The target is the YjbR protein from Bartonella: MDRADLKKELLNRFDSFASEHPDGHQKKKMNRYFVRGSGLCFAFEKNDGRAHIVDDVAAHIWCPMKVAAYVEGVKKKPYPASRLWTKTNASGKKLYGRHSGLKATKELRDIDLIRFTPLTLDEAERVIEGLKKAAEHKIT

The starting binder is a nanobody, numbered sequentially along its chain: QLQLVESGGGLVQAGGSMRLSCAASGTIEYMLVGWHRQAPGKQRELVAKILLFFTIYDDSVKGRFTISRDNTKNTVYLQMNSLKVEDTAVYYCAAIDLLRGNKVYWGQGTQVTVSS

Predicted starting complex, target first:
């Protein structure tokens, strides 16, 4: 399964258990969701933000970091909130440090995140199950 | 090289309580830290794990065991209450460093023996 087919399958799978964020998706770049019946927000990069000519993009699923407790065997990269606004551009302006679609999404903007990069449908299903389990987690 | 040292094990009567400690030689803030146990002749199984403030328990210990952490001491605790003979095992601390890929660190284990 190539990356484009995997992304298409993920879009279909997300619609089966998640609803579009009230502020809508971000055009061609990023979809934003809530797991239905919960306050768990996640985002999906449809495009790296590049023109299709150079786009060899893996599927990226941005989740609250707690989802990592339920997901094994999938490439992941942590994005701790402590690293936000730590770099500056040439004009001295502090940079957010993550995808701009996350900056625009209050539920994900300022929290610890984990970015999963599934390469197969099986890996994508593991992330989806992790999202569902994390959304069902109650007080402990 | 992160090192994990378990302590607090020993002999306890059924119905009793015991607290295990897992002291890390460095920060555990963005680590998925768990307690696992292995009874003689059985496979090692997850008991509890913690990431930030999020906790997960095996069904066999829910309501009896509590995992917690103190990031200032780089230590994870397992409070075990209402102990049963079937809780007898070697208890291992494990940590997965989310910031440094999939590096997994294991302690050497501490024996917990619950007598009837």
């Amino acid at each position: 399964m190539d990356r484009a087919d995997l992304k298409k399958e993920l879009l279909n799978r997300f619609d089966s258990f998640a609803s579009e964020h009230p502020d809508g998706h971000q055009k061609k770049k990023m979809n934003r969701y809530f797991v239905r019946g919960s306050g768990l927000c996640f985002a999906f990069e449809k495009n790296d933000g590049r023109a299709h000519i150079v786009d060899d993009v893996a599927a990226h699923i941005w989740c609250p970091m707690k989802v990592a407790a339920y997901v094994e065997g999938v490439k992941k990269k942590p994005y701790p909130a402590s690293r936000l606004w730590t770099k500056t551009n040439a004009s001295g302006k502090k940079l957010y440090g993550r995808h701009s679609g996350l900056k625009a999404t209050k539920e994900l903007r300022d929290i610890d995140l984990i970015r999963f990069t599934p390469l197969t449908l099986d890996e994508a299903e593991r992330v989806i199950e992790g999202l569902k389990k994390a959304a069902e987690h109650k007080i402990t | 090289q992160l090192q994990l040292v378990e302590s607090g094990g020993g002999l306890v009567q059924a119905g009793g309580s015991m607290r295990l400690s897992c002291a890390a030689s460095g920060t555990i803030e963005y680590m998925l830290v768990g307690w696992h146990r292995q009874a003689p002749g059985k496979q090692r199984e997850l008991v509890a794990k913690i990431l930030l403030f999020f906790t997960i328990y095996d069904d066999s210990v829910k309501g009896r065991f509590t995992i917690s952490r103190d990031n200032t001491k780089n230590t994870v605790y397992l409070q075990m209450n209402s102990l049963k003979v079937e809780d007898t095992a070697v208890y291992y601390c494990a940590a997965i460093d989310l910031l440094r890929g999939n590096k997994v660190y294991w302690g050497q284990g501490t024996q917990v023996t619950v007598s009837s």

All structures and outcomes below are computed predictions, and none has been tested in the lab.

What happens when the binder takes L to M at position 51 and L to R at position 99? L51, in CDR2, rests against the target's M65 and A68, while L99, in CDR3, lies on its P78 and P80.

Prediction: The modelled interaction gets weaker, and the starting design remains the running best. The variant has no reliable placement on the target. A charged side chain may be ill suited to two nonpolar prolines, but either mutation could be responsible.

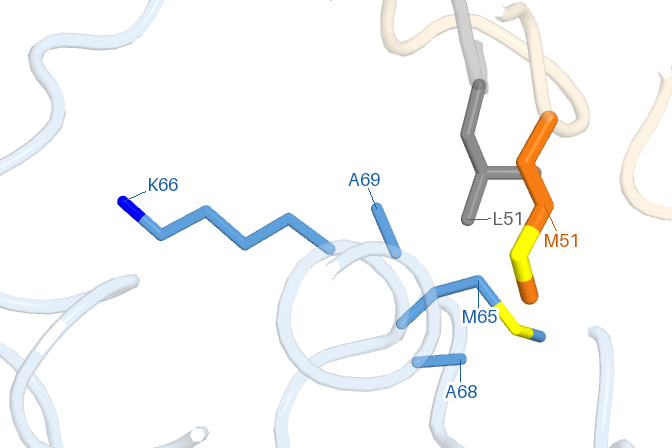
L to M at position 51, with the old side chain in gray, the new one in orange and target residues M65, K66, A68 and A69 in blue. Only one of the repeated predictions is pictured each time, with dashes for its possible hydrogen bonds; the description keeps to bonds found in a majority of the models.

How does F to V at position 54 fare? This CDR2 phenylalanine touches the target's K66 and H137.

Prediction: The variant is superior by the score and becomes the running best. V54 keeps K66 and trades H137 for the target's A69 and Y70. A compact hydrophobic side chain seems to sit more comfortably along this helix than the large ring.

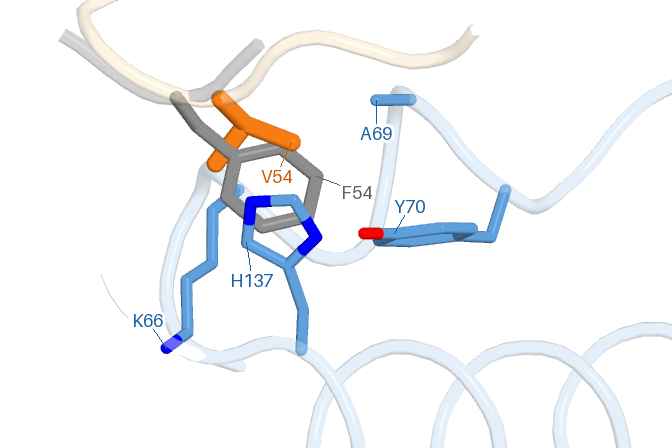
F to V at position 54, with target residues K66, A69, Y70 and H137.

What about Y to S at position 30 together with L to G at position 51? Y30, in CDR1, contacts the target's M65, P80 and D112 and hydrogen bonds to D112. L51 now covers the target's A68 and A69.

Prediction: The modelled interaction gets much weaker, with no trustworthy pose. Both mutations strip away nonpolar bulk, probably leaving too little surface to hold the target, though their effects cannot be separated.

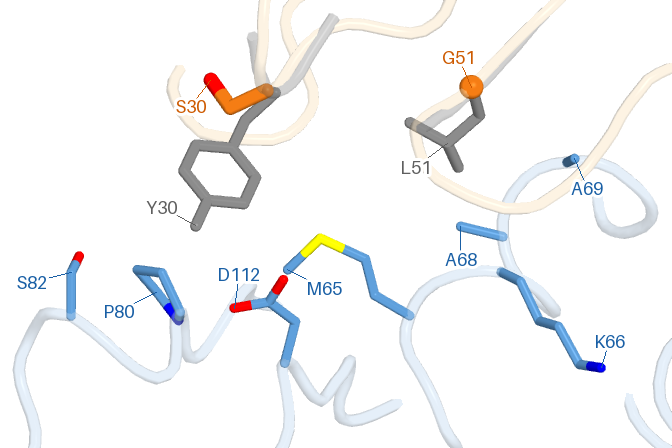
Y to S at position 30 and L to G at position 51, laid onto the earlier pose near target residues M65, A68, A69, P80 and D112.

How does CDR3 respond to L to F at position 98 and N to D at position 102? Both existing side chains lean on the target's K76.

Prediction: The modelled interaction gets stronger, and both mutations carry forward. F98 reaches the target's A68 as well as K76. D102 forms a salt bridge with K76 and a hydrogen bond to the target's G73 backbone. Lysine has a greasy stem and a positive tip, so a ring and an acid plausibly suit it as a pair.

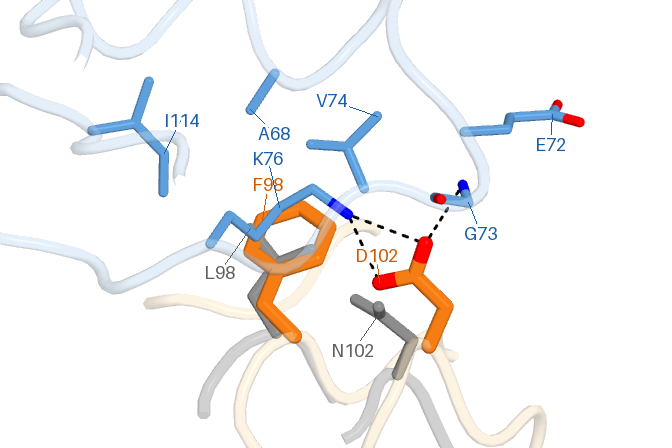
L to F at position 98 and N to D at position 102, with the old binder laid onto the new pose near target residues A68, G73 and K76.

What follows from L to W at position 52 and D to M at position 102? L52, in CDR2, sits against the target's M65 and D112, and D102 holds its K76 and G73.

Prediction: This step is far inferior by the score, and the binder's position becomes uncertain. Methionine cannot form the salt bridge, and tryptophan may be too bulky for leucine's place. Either could account for the drop.

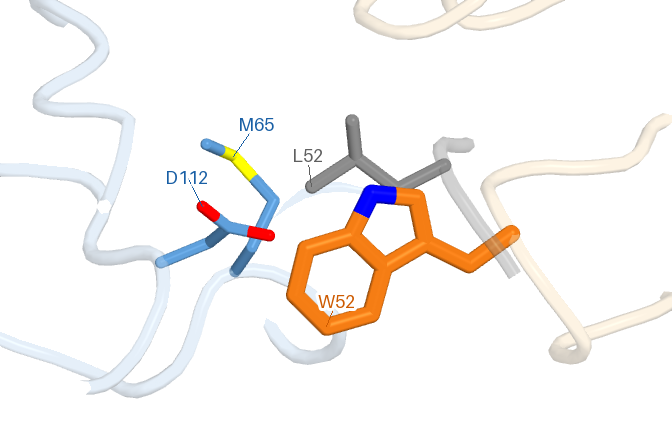
L to W at position 52, with target residues M65 and D112.

And L to Y at position 52, paired with F to Q at position 98? L52 meets the target's M65 and D112, while F98 spans its A68 and K76.

Prediction: A much weaker modelled interaction results, without a dependable pose. Both mutations put polar groups where purely hydrophobic side chains make contact, which may cost more in shed water than it returns.

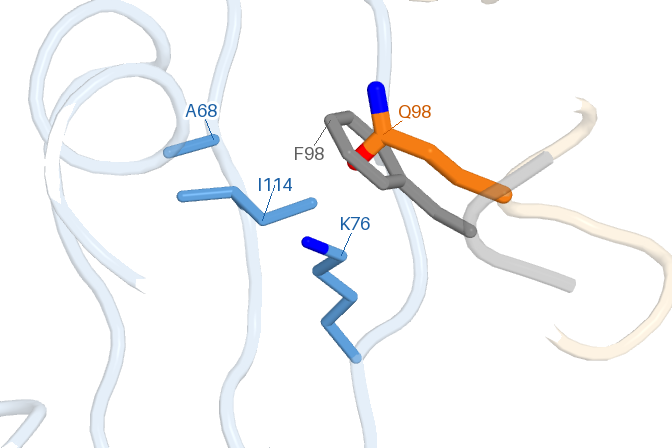
F to Q at position 98, with target residues A68, K76 and I114.

What does L to A at position 99 do? In the running best, this leucine touches just P78 on the target.

Prediction: The modelled interaction gets much stronger, giving a new running best. A99 still touches P78, and contacts shift elsewhere: binder F98 gains the target's I114, V54 gains contact with A69, and L51 exchanges M65 for K66. The smaller side chain may let the binder settle more snugly, with one methyl group enough to meet the proline.

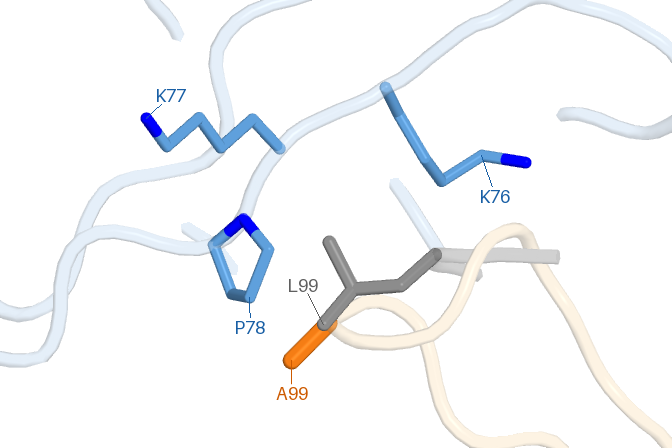
L to A at position 99, with target residues K76, K77 and P78.

How about F to I at position 98? The ring now lies among the target's A68, K76, P78 and I114.

Prediction: By the score, isoleucine is far inferior. Of those four partners it keeps only K76. Binder L51 also loses the target's K66, and packing against D112 passes from binder Y30 to L52. Isoleucine is hydrophobic too, but it branches near the backbone and probably lacks the ring's reach.

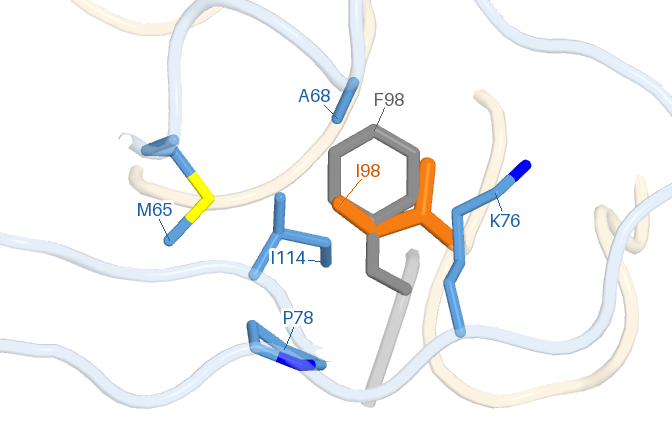
F to I at position 98, with target residues M65, A68, K76, P78 and I114.

What if F to L at position 98 comes with V to T at position 104? F98 has those same four partners, while V104, also in CDR3, makes no consistent target contact.

Prediction: The modelled interaction weakens. L98 holds the target's K76 and P78 but misses A68 and I114, and binder L51 loses K66. T104 finds no stable partner. The missing ring is the likelier cause, although position 104 could contribute.

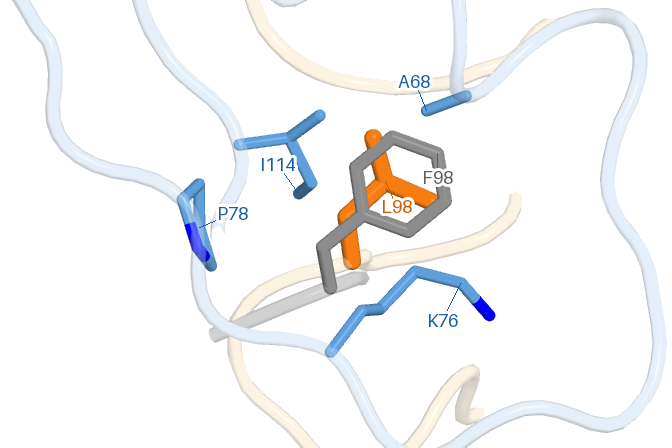
F to L at position 98, with target residues A68, K76, P78 and I114.

What is the effect of D to N at position 102 on its own? The aspartate makes a salt bridge with the target's K76.

Prediction: The modelled interaction gets much weaker. N102 only grazes the target's V74 and K76, and binder L51 loses K66. Asparagine is nearly the same shape as aspartate but neutral, which points to the negative charge as the useful feature.

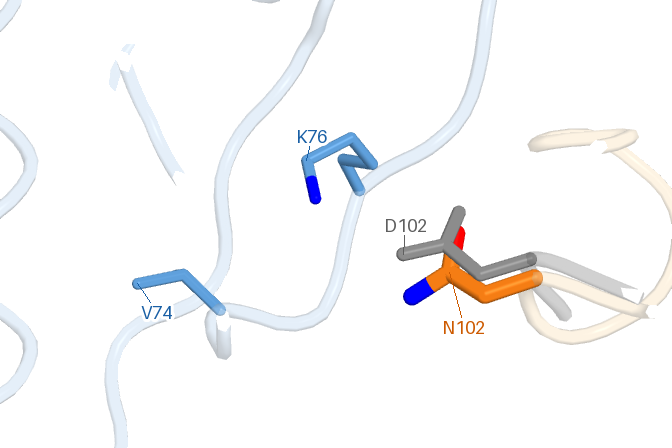
D to N at position 102, with target residues V74 and K76.

How does CDR2 take L to D at position 51 with F to V at position 53? L51 nestles against the target's K66, A68 and A69, and F53 has no lasting contact.

Prediction: The pair is far inferior by the score, and no reliable pose emerges. Burying a charge against two alanines is probably costly even with a lysine nearby, though this step does not isolate position 51.

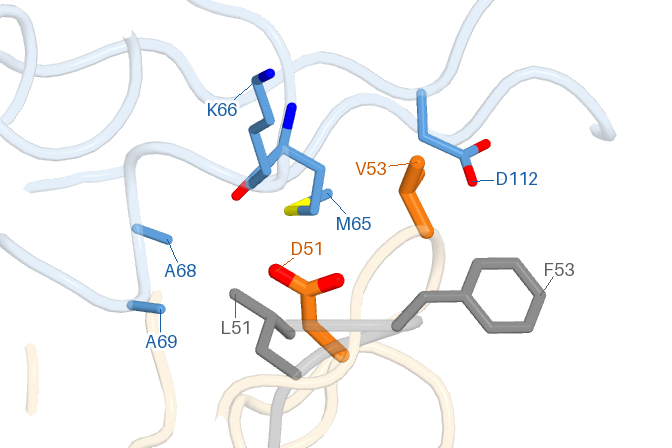
L to D at position 51 and F to V at position 53, with target residues M65, K66, A68, A69 and D112.

What comes of F to Y at position 98? This adds a hydroxyl to the ring that contacts the target's A68, K76, P78 and I114.

Prediction: Tyrosine is inferior by the score. It keeps all four partners, so the contacts do not explain the result. One possibility is that the hydroxyl is poorly accommodated in these largely nonpolar surroundings.

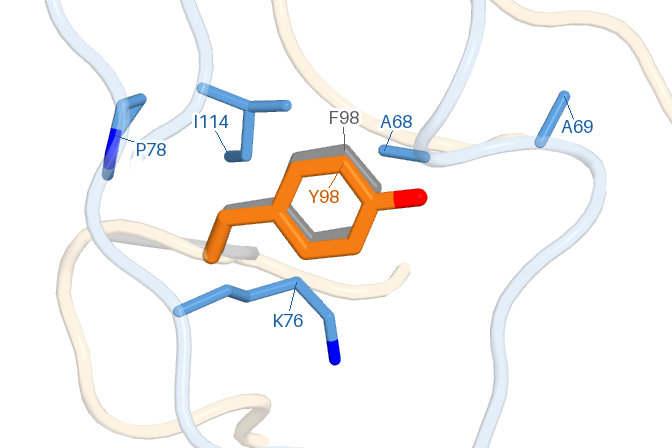
F to Y at position 98, with target residues A68, A69, K76, P78 and I114.

What about L to I at position 32? In the running best, this CDR1 leucine has no regular partner on the target.

Prediction: The modelled interaction gets weaker. I32 just brushes the target's A68 and A69, which offers little explanation. Moving the branch closer to the backbone might disturb the shape of the loop.

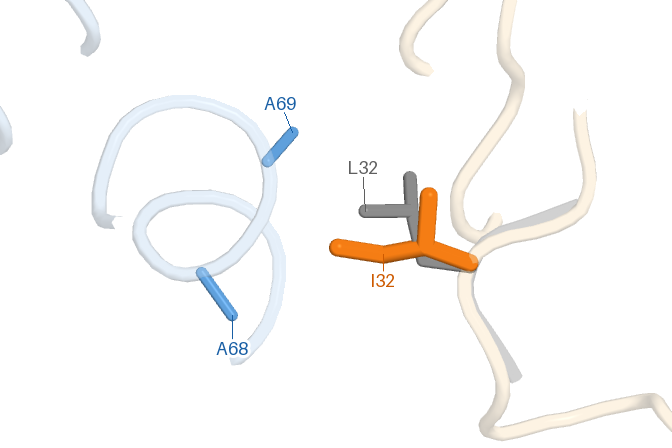
L to I at position 32, with target residues A68 and A69.

How does the same exchange, L to I at position 51, play out? This leucine contacts K66, A68 and A69 on the target's helix.

Prediction: It is far inferior by the score. I51 touches the target's M65 instead, while binder V54 loses A69 and Y70 and L52 picks up D112. Since leucine and isoleucine are the same size, shape is probably what seats CDR2 along the helix.

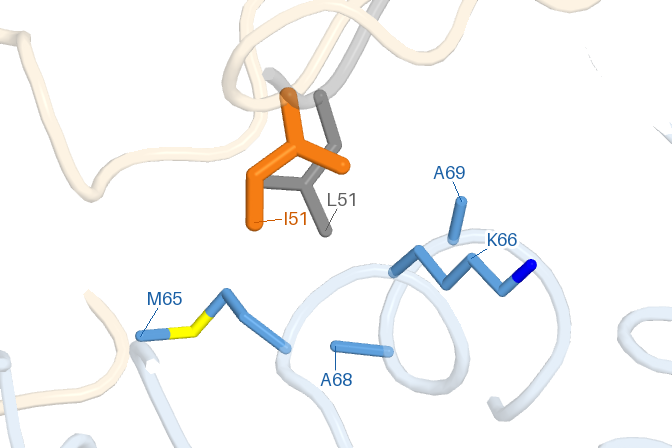
L to I at position 51, with target residues M65, K66, A68 and A69.

What do Y to K at position 30 and A to R at position 99 bring? Y30 lies against the target's M65, P80 and D112, with a hydrogen bond to D112, and A99 meets its P78.

Prediction: The modelled interaction weakens sharply, and the binder cannot be placed with confidence. Lysine could in principle pair with D112, but it gives up the ring's broad surface. Arginine puts bulk and charge beside a proline. Both may contribute.

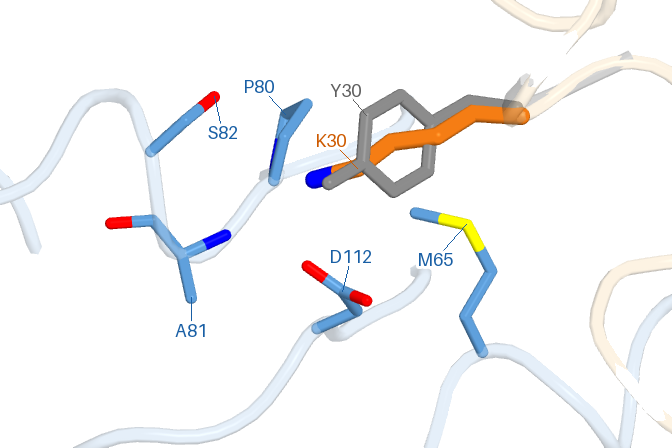
Y to K at position 30, laid onto the earlier pose near target residues M65, P80 and D112.

How does A to M at position 99 compare? Alanine's methyl group rests on the target's P78.

Prediction: Methionine is inferior by the score. It still contacts P78, but neighboring binder residue F98 loses the target's I114, the contact it gains when leucine gives way to alanine. This suggests that a long side chain at 99 keeps the ring from seating fully.

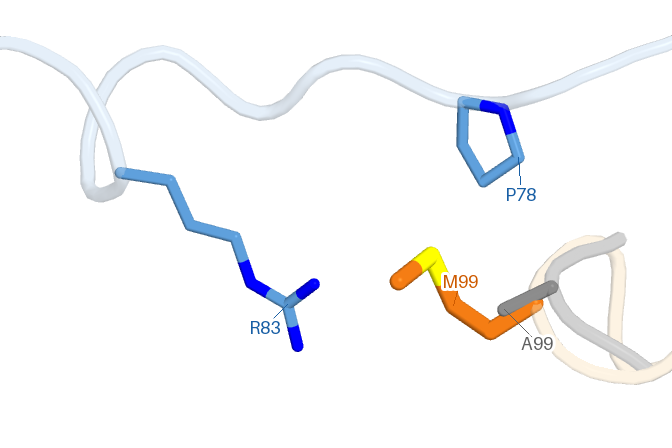
A to M at position 99, with target residues P78 and R83.

What happens with D to S at position 102? The aspartate's charge pairs with the target's K76.

Prediction: The modelled interaction gets weaker. S102 makes only glancing contact with K76, and the lost salt bridge is the likely reason. The contacts do not show why serine costs less than asparagine.

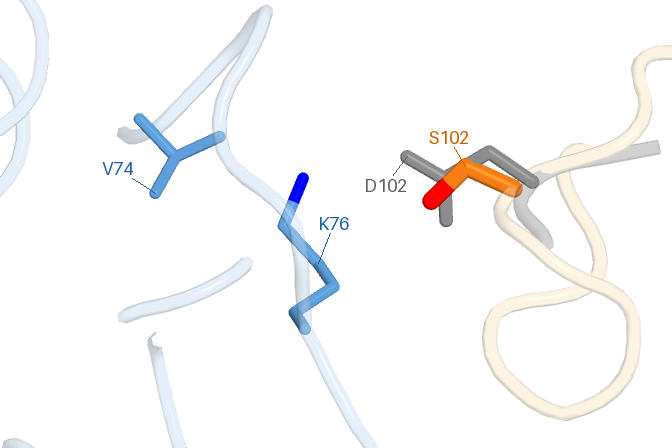
D to S at position 102, with target residues V74 and K76.

What about M to F at position 31 with F to D at position 53? Neither M31 in CDR1 nor F53 in CDR2 consistently touches the target.

Prediction: The modelled interaction gets stronger, and both mutations enter the running best. D53 forms a salt bridge with the target's K66, while F31 has no stable contact. The new charge pair is the likelier explanation, but F31 might help indirectly by shaping its loop.

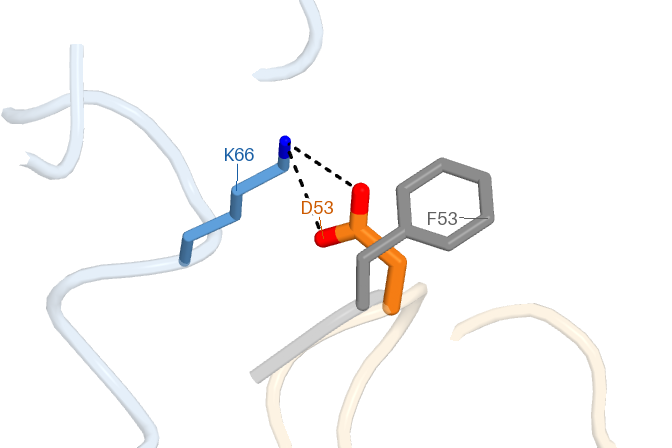
F to D at position 53, with target residue K66.

That variant is the best of the series, far superior to the start by the score and with a confidently predicted interface. It differs from the starting binder by F31, D53, V54, F98, A99 and D102: QLQLVESGGGLVQAGGSMRLSCAASGTIEYFLVGWHRQAPGKQRELVAKILLDVTIYDDSVKGRFTISRDNTKNTVYLQMNSLKVEDTAVYYCAAIDFARGDKVYWGQGTQVTVSS

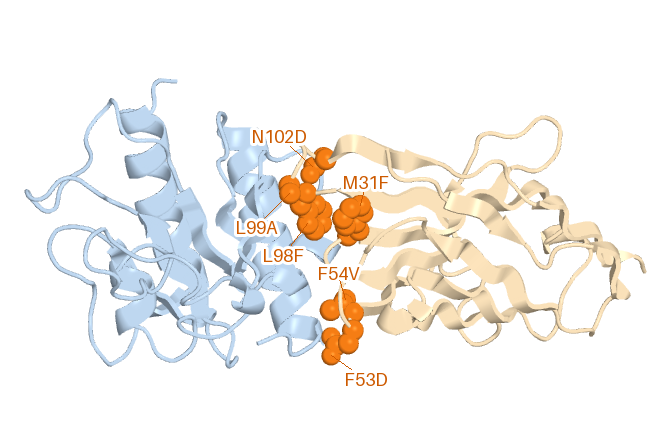
The whole final complex, with the target in pale blue, the binder in pale orange and side chains that differ from the start as orange spheres.

Against this target, the predictions favor closely fitted hydrophobic side chains, with acids placed to meet the target's K66 and K76. In CDR2, binder L51, L52, V54 and I56 cover the target helix from M65 to Y70. Leucine is preferred at 51, and valine outranks phenylalanine at 54. D53 pairs with K66, though its benefit is seen only alongside F31. Binder K49, never varied, bonds to the target's A69 backbone and E72, while Y30 in CDR1 lays its ring across M65, P80 and D112.

In CDR3, the predictions favor phenylalanine at 98 to span the target's A68, K76, P78 and I114, a small alanine at 99 against P78, and a negative charge at 102 for K76.

They disfavor long side chains at binder position 99, neutral ones at 102, an aliphatic side chain or added hydroxyl at 98, and isoleucine at 32 or 51. Replacing Y30, putting a large aromatic at 52, or using methionine, glycine or aspartate at 51 also looks risky, although that evidence comes only from paired mutations.